The starting design is a 67-residue minibinder with three helices, modelled against a phage capsid-like C-terminal domain-containing protein from Nitrosomonas.

Target sequence: MNQQMEKPSTNGEAVQKVMDAFTSFKASHDEKFNGLQEQADRLEEILNRPLNGIPKAEVSQPNRFAVTVSGKIVPVLGREDSLSNYFRPQPSYGEPEWNLEDFVRNSMGISSRSNSVLERGSSTVPEFLTSRIIDDIRAKNTLIKSGALTLPLDGKTVIGRIDTDPIAYLHAEGVDDIDLSLPVFSPVELDPGLIAVQIPLSVETVSDSSNLDLLLRTSIAAAVAKKLDTLGIAALLADANIPDSAIGEDTETWIGLITAAGSHIALNGDWPKAVISNAGDYTKRISQLGGDGHWVSKPPELLPMSDLFTTSMTAGKSIMGDFEKGLLLGMRQELRLEVVRWHQPGSASHLLVAYMRGAFYTVQPGSLYRQLKTVV

Starting binder: SKSKEEMMQELKAIAVELFRIMKENAKTPDQIRLTQQYIDEFEEAYKNGFIGVQMWTIEDALEEAQS

Folding the sequences together gives this model.
């Protein structure tokens, strides 16, 4: 294609042509998905309808907010906050029905009670079926357990600061004393990468499982949470601004952990609030025996510190500090699913592909500390 | 009727043109990095045959190209 460099309106026309082509592609292929989406939307309306005589429970709102450089207020979620309830409030009475098994069976061509969608051309899932899984992902993630906050993303976001209590901010604008009980960031552009996980499906498992919906939900959440751990830990280990131990500090003993905590205190003035260790190193540390043959318990001074482990951490390394200040999970609301045919020797099988956008960002690396057993 | 391969070829044609435009317009290091991130995401999805992932990558890349 012969395209000239022209004024901004010409460049906008080129993007618009691509957008039109993509919209046309979607229209020609979305006809096959509309029936399933309408069926799922109808079910969602029934599940969200208030029951007669049972009042709808009030949903708690988060108390923490981030302010973008443009002035937009975005909520910040802690470990105990529900991301799904924030975006998609649900009644607290009545348990929502999760129907992932119908989606999978329809996608594999196994009939169900619902109107089946043709196998070809129907591989997406209605969003209400996946909205609860994102809370499960966060609950299983080690970095969230350590205190990292979550920022729901809606596309590209640049964060300027994190505040507490936007209601007080709104009412006190004339005499605003709201100074920074939380860390203030330098502006951070949040562009989370795409995370995809694959879960093998067999006809036997899908046909024979008595609780397929729970199995799928649990498997998806565990796989995504592990991938997020792997990516987040790799980012923390590679960050040039997080202080390293200057001298080898043993990751397999309580003494080594106390030494590292002392180094963190020397840099930050505070005890570390959490430590994330290699799972093998953690096991050796809690298996220590004293001279009398009894297990050595966690030192009392470390009891307030969360002592976490993951297989994603490199042996001989750990990370400690204040993850609430230092680390932020940027996460899109959407978790999308796709069933893909997978041809393996000896059988036809399928893959359930779950994908989302999320990434961990080190927003205050000085609040963290890397313990290294071996210093080069 | 259209096959999975035909659908993927259509998506690839759209993506190649989009990424060409984004590369020409990327000026900051962050824009260059983000454009390459979308390219890499699309190529991995195409290699694996994940149409849904290909479509989502294009959606997000289009939103970036319009900003």
């Amino acid at each position: 294609m012969n395209q000239q460099m022209e004024k901004p309106s010409t460049n906008g026309e080129a993007v618009q042509k691509v957008m039109d082509a993509f919209t046309s592609f979607k229209a020609s292929h979305d006809e096959k998905f509309n029936g399933l989406q309408e069926q799922a939307d109808r079910l969602e309306e029934i599940l969200n309808r208030p029951l007669n005589g049972i009042p709808k429970a009030e949903v708690s709102q988060p108390n923490r907010f981030a302010v973008t450089v443009s002035g937009k207020i975005v909520p910040v979620l802690g470990r105990e906050d529900s991301l799904s309830n924030y975006f998609r409030p649900q009644p607290s009475y009545g348990e929502p029905e999760w129907n992932l098994e119908d989606f999978v069976r329809n996608s594999m061509g196994i009939s169900s009670r619902s109107n089946s969608v043709l196998e070809r051309g129907s591989s997406t899932v209605p969003e209400f079926l996946t909205s609860r899984i994102i809370d499960d992902i966060r609950a299983k993630n080690t970095l969230i357990k350590s205190g990292a906050l979550t920022l729901p993303l809606d596309g590209k976001t640049v964060i300027g600061r994190i505040d507490t209590d936007p209601i007080a901010y709104l009412h006190a604008e004339g005499v605003d004393d709201i100074d920074l009980s939380l860390p203030v960031f330098s502006p951070v552009e949040l562009d989370p990468g795409l995370i995809a996980v694959q879960i093998p499906l067999s006809v036997e498992t899908v046909s024979d499982s008595s609780n397929l919906d729970l199995l799928l939900r649990t498997s998806i959440a565990a796989a995504v949470a592990k991938k997020l751990d792997t990516l987040g830990i790799a980012a923390l280990l590679a960050d040039a601004n997080i202080p390293d131990s200057a001298i080898g500090e043993d990751t397999e003993t309580w003494i080594g952990l106390i030494t590292a905590a002392g180094s963190h205190i020397a840099l930050n003035g505070d005890w570390p609030k959490a430590v994330i260790s290699n799972a093998g190193d953690y096991t050796k540390r809690i298996s220590q025996l004293g001279g009398d043959g009894h297990w050595v318990s966690k030192p009392p001074e470390l009891l307030p510190m969360s002592d976490l482990f993951t297989t994603s951490m490199t042996a001989g390394k750990s990370i400690m500090g204040d993850f609430e200040k230092g680390l932020l999970l940027g996460m899109r609301q959407e978790l999308r699913l796709e069933v893909v045919r997978w041809h393996q020797p000896g059988s036809a099988s399928h893959l359930l592909v779950a994908y989302m956008r999320g990434a961990f960002y080190t927003v205050q690396p000085g609040s963290l500390y890397r313990q290294l057993k071996t210093v080069v | 009727s259209k096959s999975k391969e035909e659908m993927m070829q259509e998506l690839k044609a759209i993506a190649v043109e989009l990424f060409r435009i984004m590369k020409e317009n990327a000026k900051t290091p962050d824009q260059i990095r983000l454009t390459q991130q979308y390219i890499d995401e699309f190529e991995e999805a195409y290699k694996n045959g994940f149409i849904g992932v290909q479509m989502w990558t294009i959606e997000d890349a289009l939103e970036e190209a319009q900003s």

Binder helix 1 and one side of helix 3 lie along a target helix bearing Val18, Phe22 and Phe25. Helix 2 and another side of helix 3 meet the target's strands and an adjoining loop, where Leu194 and Tyr355 sit among charged residues. All structures and outcomes here are computed predictions, and none has been checked by experiment. Each trial is compared with the best design so far, called the parent sequence.

## Trial 1: Glu41 and Ala65

Would ordering p.Glu41Val with p.Ala65Gly give us a better binder? No, it is predicted to be far worse. In the parent, Glu41 on helix 2 rests against target Leu194, hydrogen-bonds to its backbone and forms a salt bridge with target Arg357. Ala65 on helix 3 touches target Val15. Valine cannot make those polar bonds and glycine may loosen the helix, but the variant cannot be placed reliably, and neither substitution is tested alone.

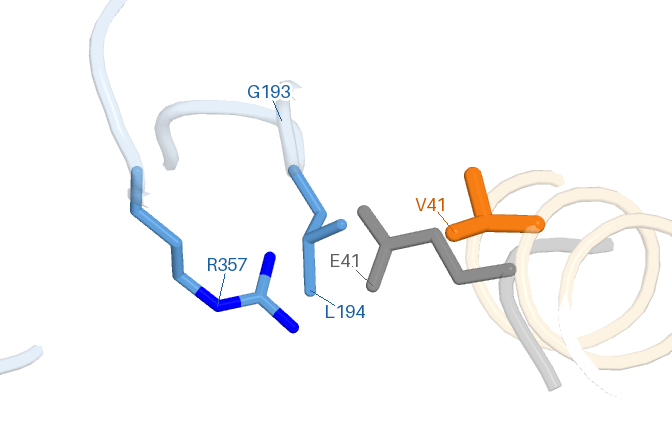
The p.Glu41Val substitution is overlaid on the parent's pose, with the old side chain gray, the new one orange, and target Gly193, Leu194 and Arg357 blue. Here and below, any dashes link polar atoms that lie close in one sampled model; only those that persist from model to model count as bonds in the text.

## Trial 2: Glu41

If the parent sequence acquires just p.Glu41Lys, which way does binding move? Sharply downward, according to the prediction. No dependable bound arrangement emerges. Lysine puts a positive charge where glutamate pairs with target Arg357, so an attraction plausibly becomes a repulsion.

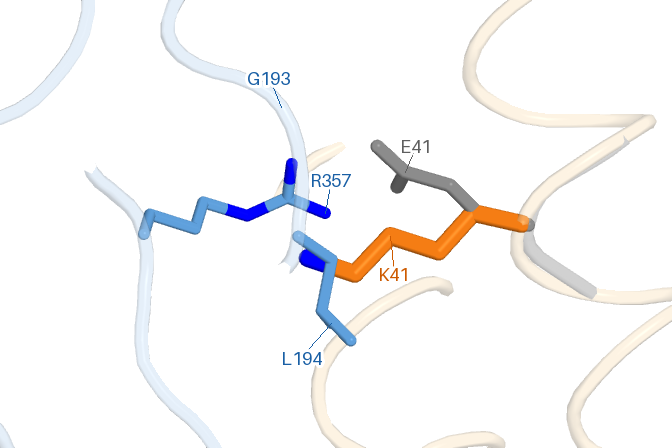
The p.Glu41Lys substitution is overlaid on the parent's pose beside target Gly193, Leu194 and Arg357.

## Trial 3: Glu10

Does the p.Glu10Ile variant gain or lose affinity? It loses a great deal of predicted affinity. Glu10 on helix 1 lies against target Phe25, which might seem a natural partner for isoleucine. The variant's position on the target is uncertain, however, and the contacts do not explain so large a loss.

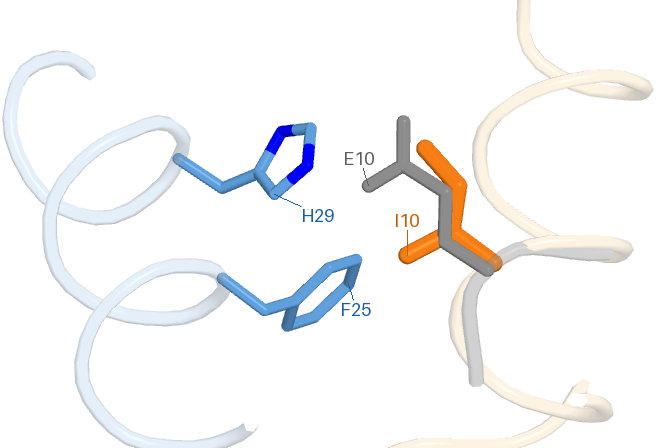
The p.Glu10Ile substitution is overlaid on the parent's pose near target Phe25 and His29.

## Trial 4: Thr57

Suppose a colleague says that p.Thr57Gly weakens binding: should we agree? No, modelled binding is comparable. Thr57 on helix 3 only grazes target Leu194 and Arg357, so glycine, which makes no lasting contact, probably gives up little. Binder Gly52 gains a backbone hydrogen bond to target Tyr355, but the starting design remains the parent.

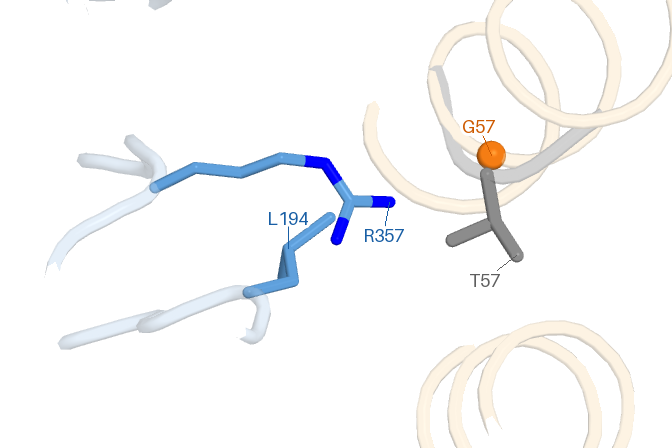
The p.Thr57Gly substitution appears beside target Leu194 and Arg357.

## Trial 5: Gln37 and Glu41

Would p.Gln37Trp with p.Glu41Trp hurt the binder's grip? Yes, the pair is expected to weaken it greatly. Gln37 on helix 2 hydrogen-bonds to the backbone of target Pro192, one turn from where Glu41 engages target Leu194 and Arg357. Two bulky rings may crowd this stretch, and the salt bridge is no longer possible. With no trustworthy placement for the variant, that explanation remains an inference.

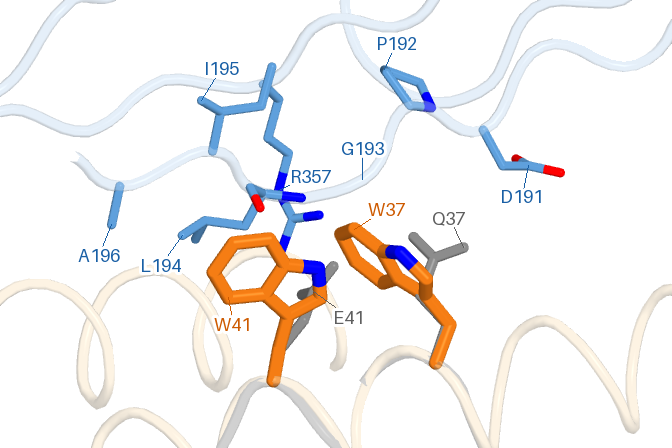
The p.Gln37Trp and p.Glu41Trp substitutions are overlaid on the parent's pose along target Asp191 to Ala196 and Arg357.

## Trial 6: Gln37 and Tyr38

Do p.Gln37His and p.Tyr38Gln make the association less stable? Yes, it is computed to be much less stable, with no convincing bound arrangement. Histidine may fail to reproduce Gln37's bond to target Pro192. Binder Tyr38 only brushes target Arg357, though its ring could support the binder's own fold. Either substitution, or both, could be responsible.

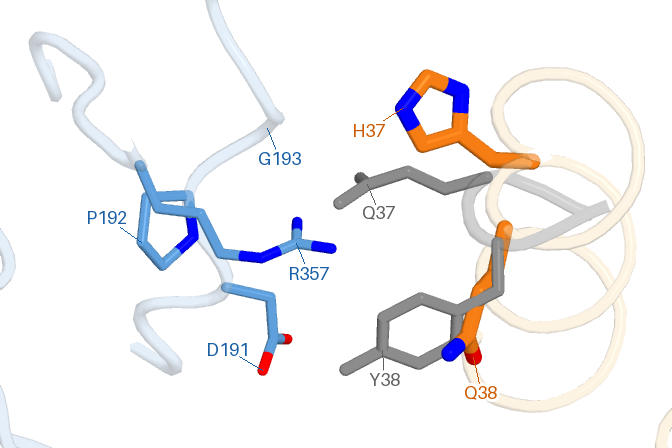
The p.Gln37His and p.Tyr38Gln substitutions are overlaid on the parent's pose near target Asp191, Pro192, Gly193 and Arg357.

## Trial 7: Thr57

Would ordering p.Thr57Val give us a better binder than we have now? Yes, it is predicted to be better, and it becomes the parent sequence. Like threonine, valine only skims target Leu194 and Arg357. Binder Gly52 gains a backbone hydrogen bond to target Tyr355, but that also happens with p.Thr57Gly, without benefit. Perhaps exchanging a hydroxyl for a methyl suits a partly enclosed site while preserving bulk that glycine lacks.

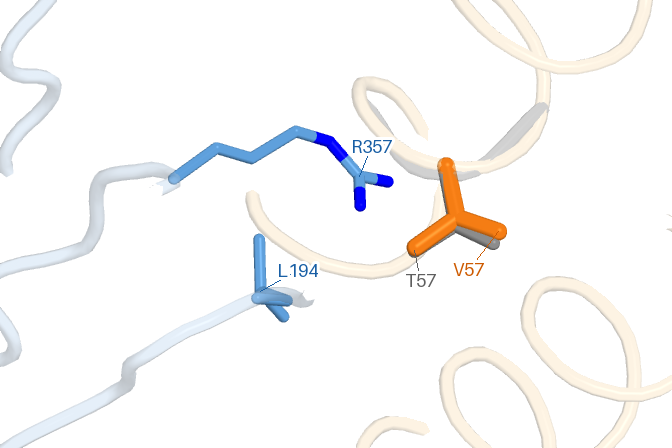
The p.Thr57Val substitution appears beside target Leu194 and Arg357.

## Trial 8: Val16

If this new parent acquires p.Val16Ser, where does binding go? Probably nowhere, as the prediction stays about flat. Neither side chain holds a contact with the target from this spot on helix 1. Elsewhere, binder Asn25 comes to rest on target Asn11, while binder Met7 leaves target Phe33. The parent keeps Val16.

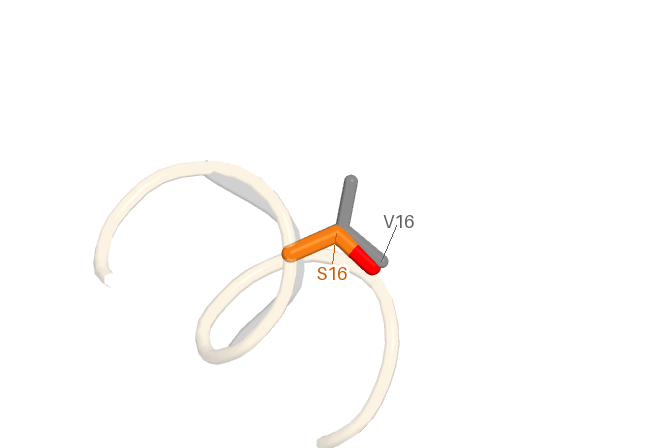
The p.Val16Ser substitution is shown with no target residue near enough to draw.

## Trial 9: Trp56

Does p.Trp56Phe gain or lose affinity relative to the parent sequence? It gains predicted affinity and is carried forward alongside Val57. Trp56 on helix 3 nestles among target Leu194, Glu334, Arg336, Tyr355 and Met356. Phenylalanine keeps those neighbours and also meets target Arg332 and Arg357, although binder Met7 loses touch with target Phe33. The smaller ring may seat more snugly against the strands.

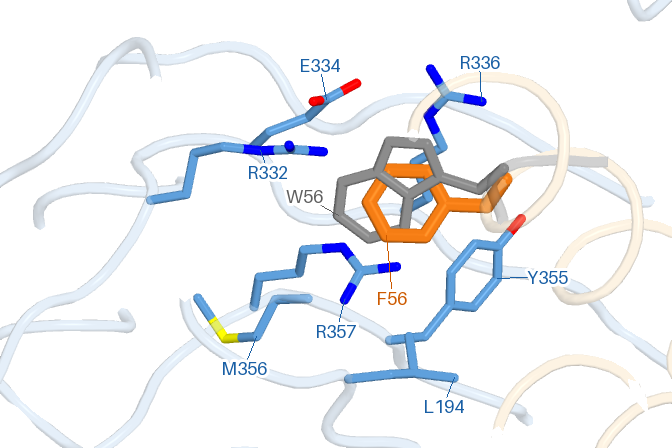
The p.Trp56Phe substitution appears among target Leu194, Arg332, Glu334, Arg336, Tyr355, Met356 and Arg357.

## Trial 10: Lys47 and Phe50

Our colleague suspects that a variant with p.Lys47Glu and p.Phe50Tyr binds more poorly: is that so? Yes, modelled binding is far poorer, and both are dropped. Position 47 on helix 2 has no persistent target contact before or after. In the following loop, tyrosine retains Phe50's packing against target Gln198, Val340 and Val353 and adds a hydrogen bond to Gln198, while binder Phe56 loses target Met356. Burying a hydroxyl may be costly, or the charge reversal may unsettle the binder; this trial cannot separate the two.

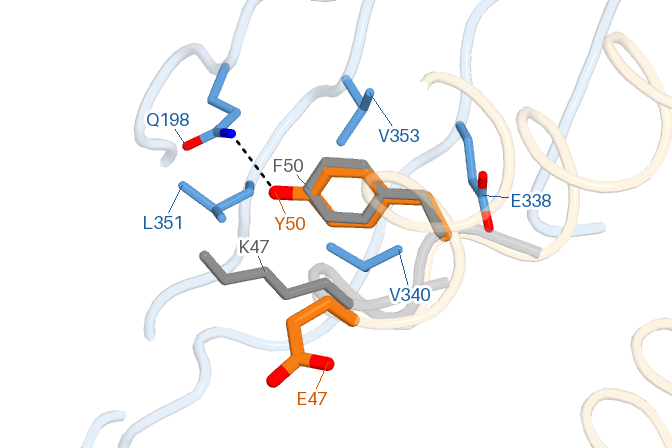
The p.Lys47Glu and p.Phe50Tyr substitutions are shown with target Gln198, Glu338, Val340, Leu351 and Val353.

## Trial 11: Leu18

Would p.Leu18Trp hurt the binder's grip? No, binding is expected to hold steady. Leu18 on helix 1 touches target Val18, and tryptophan reaches target Val15 as well. Binder Glu59 also gains a salt bridge to target Lys26. Against this, binder Leu34, Leu62 and Glu64 lose their respective contacts with target Asp191, Val18 and Lys156. The gains and losses seem to cancel, and Leu18 stays.

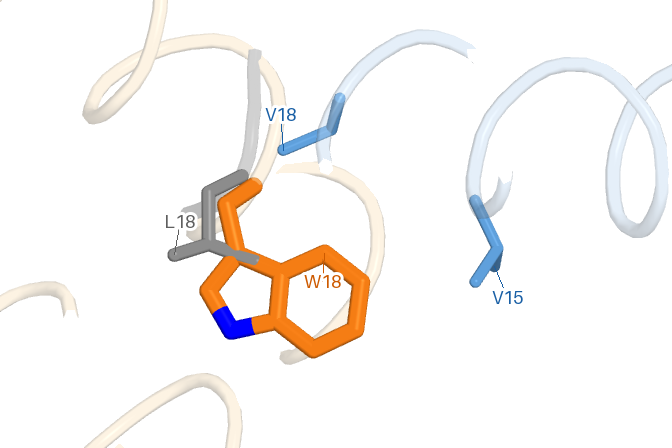
The p.Leu18Trp substitution appears beside target Val15 and Val18.

## Trial 12: Ala65

Does p.Ala65Ile make the association less stable? No, computed stability is about the same. Both side chains lean on target Val15 from the end of helix 3, but with isoleucine, binder Leu62 parts from target Val18. The extra bulk apparently buys nothing, and the parent keeps Ala65.

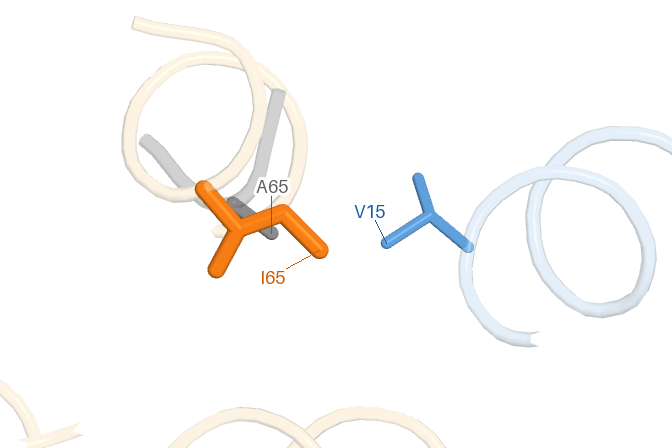
The p.Ala65Ile substitution appears beside target Val15.

## Trial 13: Tyr38 and Val53

Would we get a better binder by ordering p.Tyr38His with p.Val53Leu? No, the prediction is a worse one, so neither is kept. Histidine, like tyrosine, scarcely reaches target Arg357. Leucine on helix 3 preserves valine's packing against target Leu194 and Tyr355, and its backbone adds hydrogen bonds to target Glu338 and Tyr355. These contacts do not account for the decline, which cannot be assigned to either substitution.

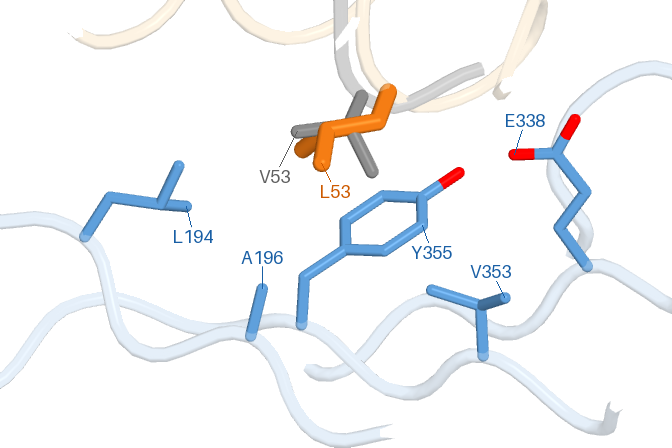
The p.Val53Leu substitution appears among target Leu194, Ala196, Glu338, Val353 and Tyr355.

## Trial 14: Ile14 and Asp30

If the parent sequence acquires p.Ile14Ser and p.Asp30Arg, which way does binding move? Upward in the prediction, and both are carried forward. Ile14 on helix 1 presses against target Ala21 and Phe22, whereas serine only grazes them and target Val18. On helix 2, Asp30 sits near the like-charged target Glu189. Arginine instead forms salt bridges with target Glu189 and Asp191, although it approaches the positive target Lys156. Binder Glu59 also gains a salt bridge to target Lys26. Better charge matching plausibly outweighs the lost packing, but neither substitution is tested alone.

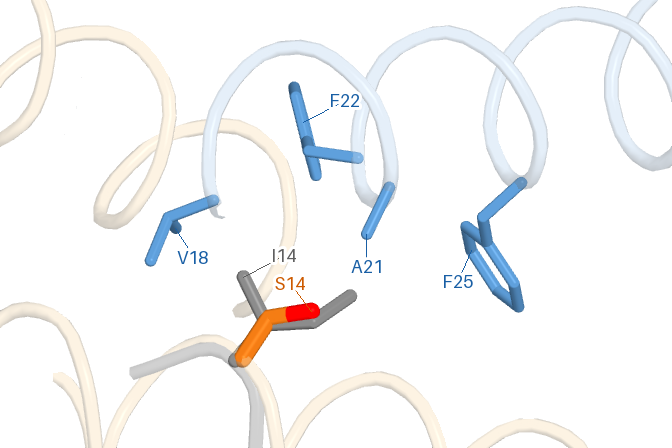
The p.Ile14Ser substitution appears beside target Val18, Ala21, Phe22 and Phe25.

## What does this target want?

The best design overall combines p.Ile14Ser, p.Asp30Arg, p.Trp56Phe and p.Thr57Val, and is predicted to bind far better than the start.

Final binder: SKSKEEMMQELKASAVELFRIMKENAKTPRQIRLTQQYIDEFEEAYKNGFIGVQMFVIEDALEEAQS

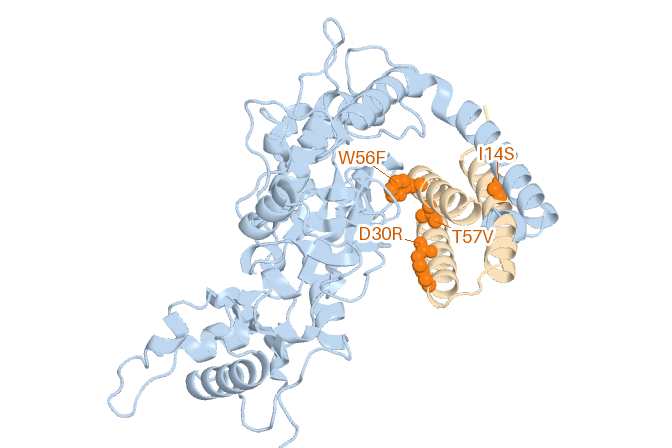
The whole final complex shows the target in pale blue and the binder in pale orange, with side chains that differ from the start as orange spheres.

Along the target helix, the predictions favor a largely nonpolar face, with binder Met7, Leu11, Met55, Ile58 and Leu62 covering the stretch around target Phe22 and Phe25. Against the strands, they favor binder Phe50 and Val53, phenylalanine over tryptophan at 56, and valine over threonine at 57. The binder's backbone at 51 to 53 adds hydrogen bonds to target Glu338.

Around this packing, they favor complementary charge. Binder Glu41 pairs with target Arg357, Glu59 with target Lys26 and Arg336, and Asp60 with target Arg332 and Arg357. Binder Arg30, assessed only together with Ser14, faces the target's acidic loop.

The predictions argue against replacing binder Glu41, since every variant lacking it fares far worse, and against isoleucine at 10. They also disfavor the paired substitutions tried at 37 and 38, at 47 and 50, and at 38 and 53. Larger side chains at 18 and 65 bring no predicted gain, and an added hydrogen bond is no guarantee of one.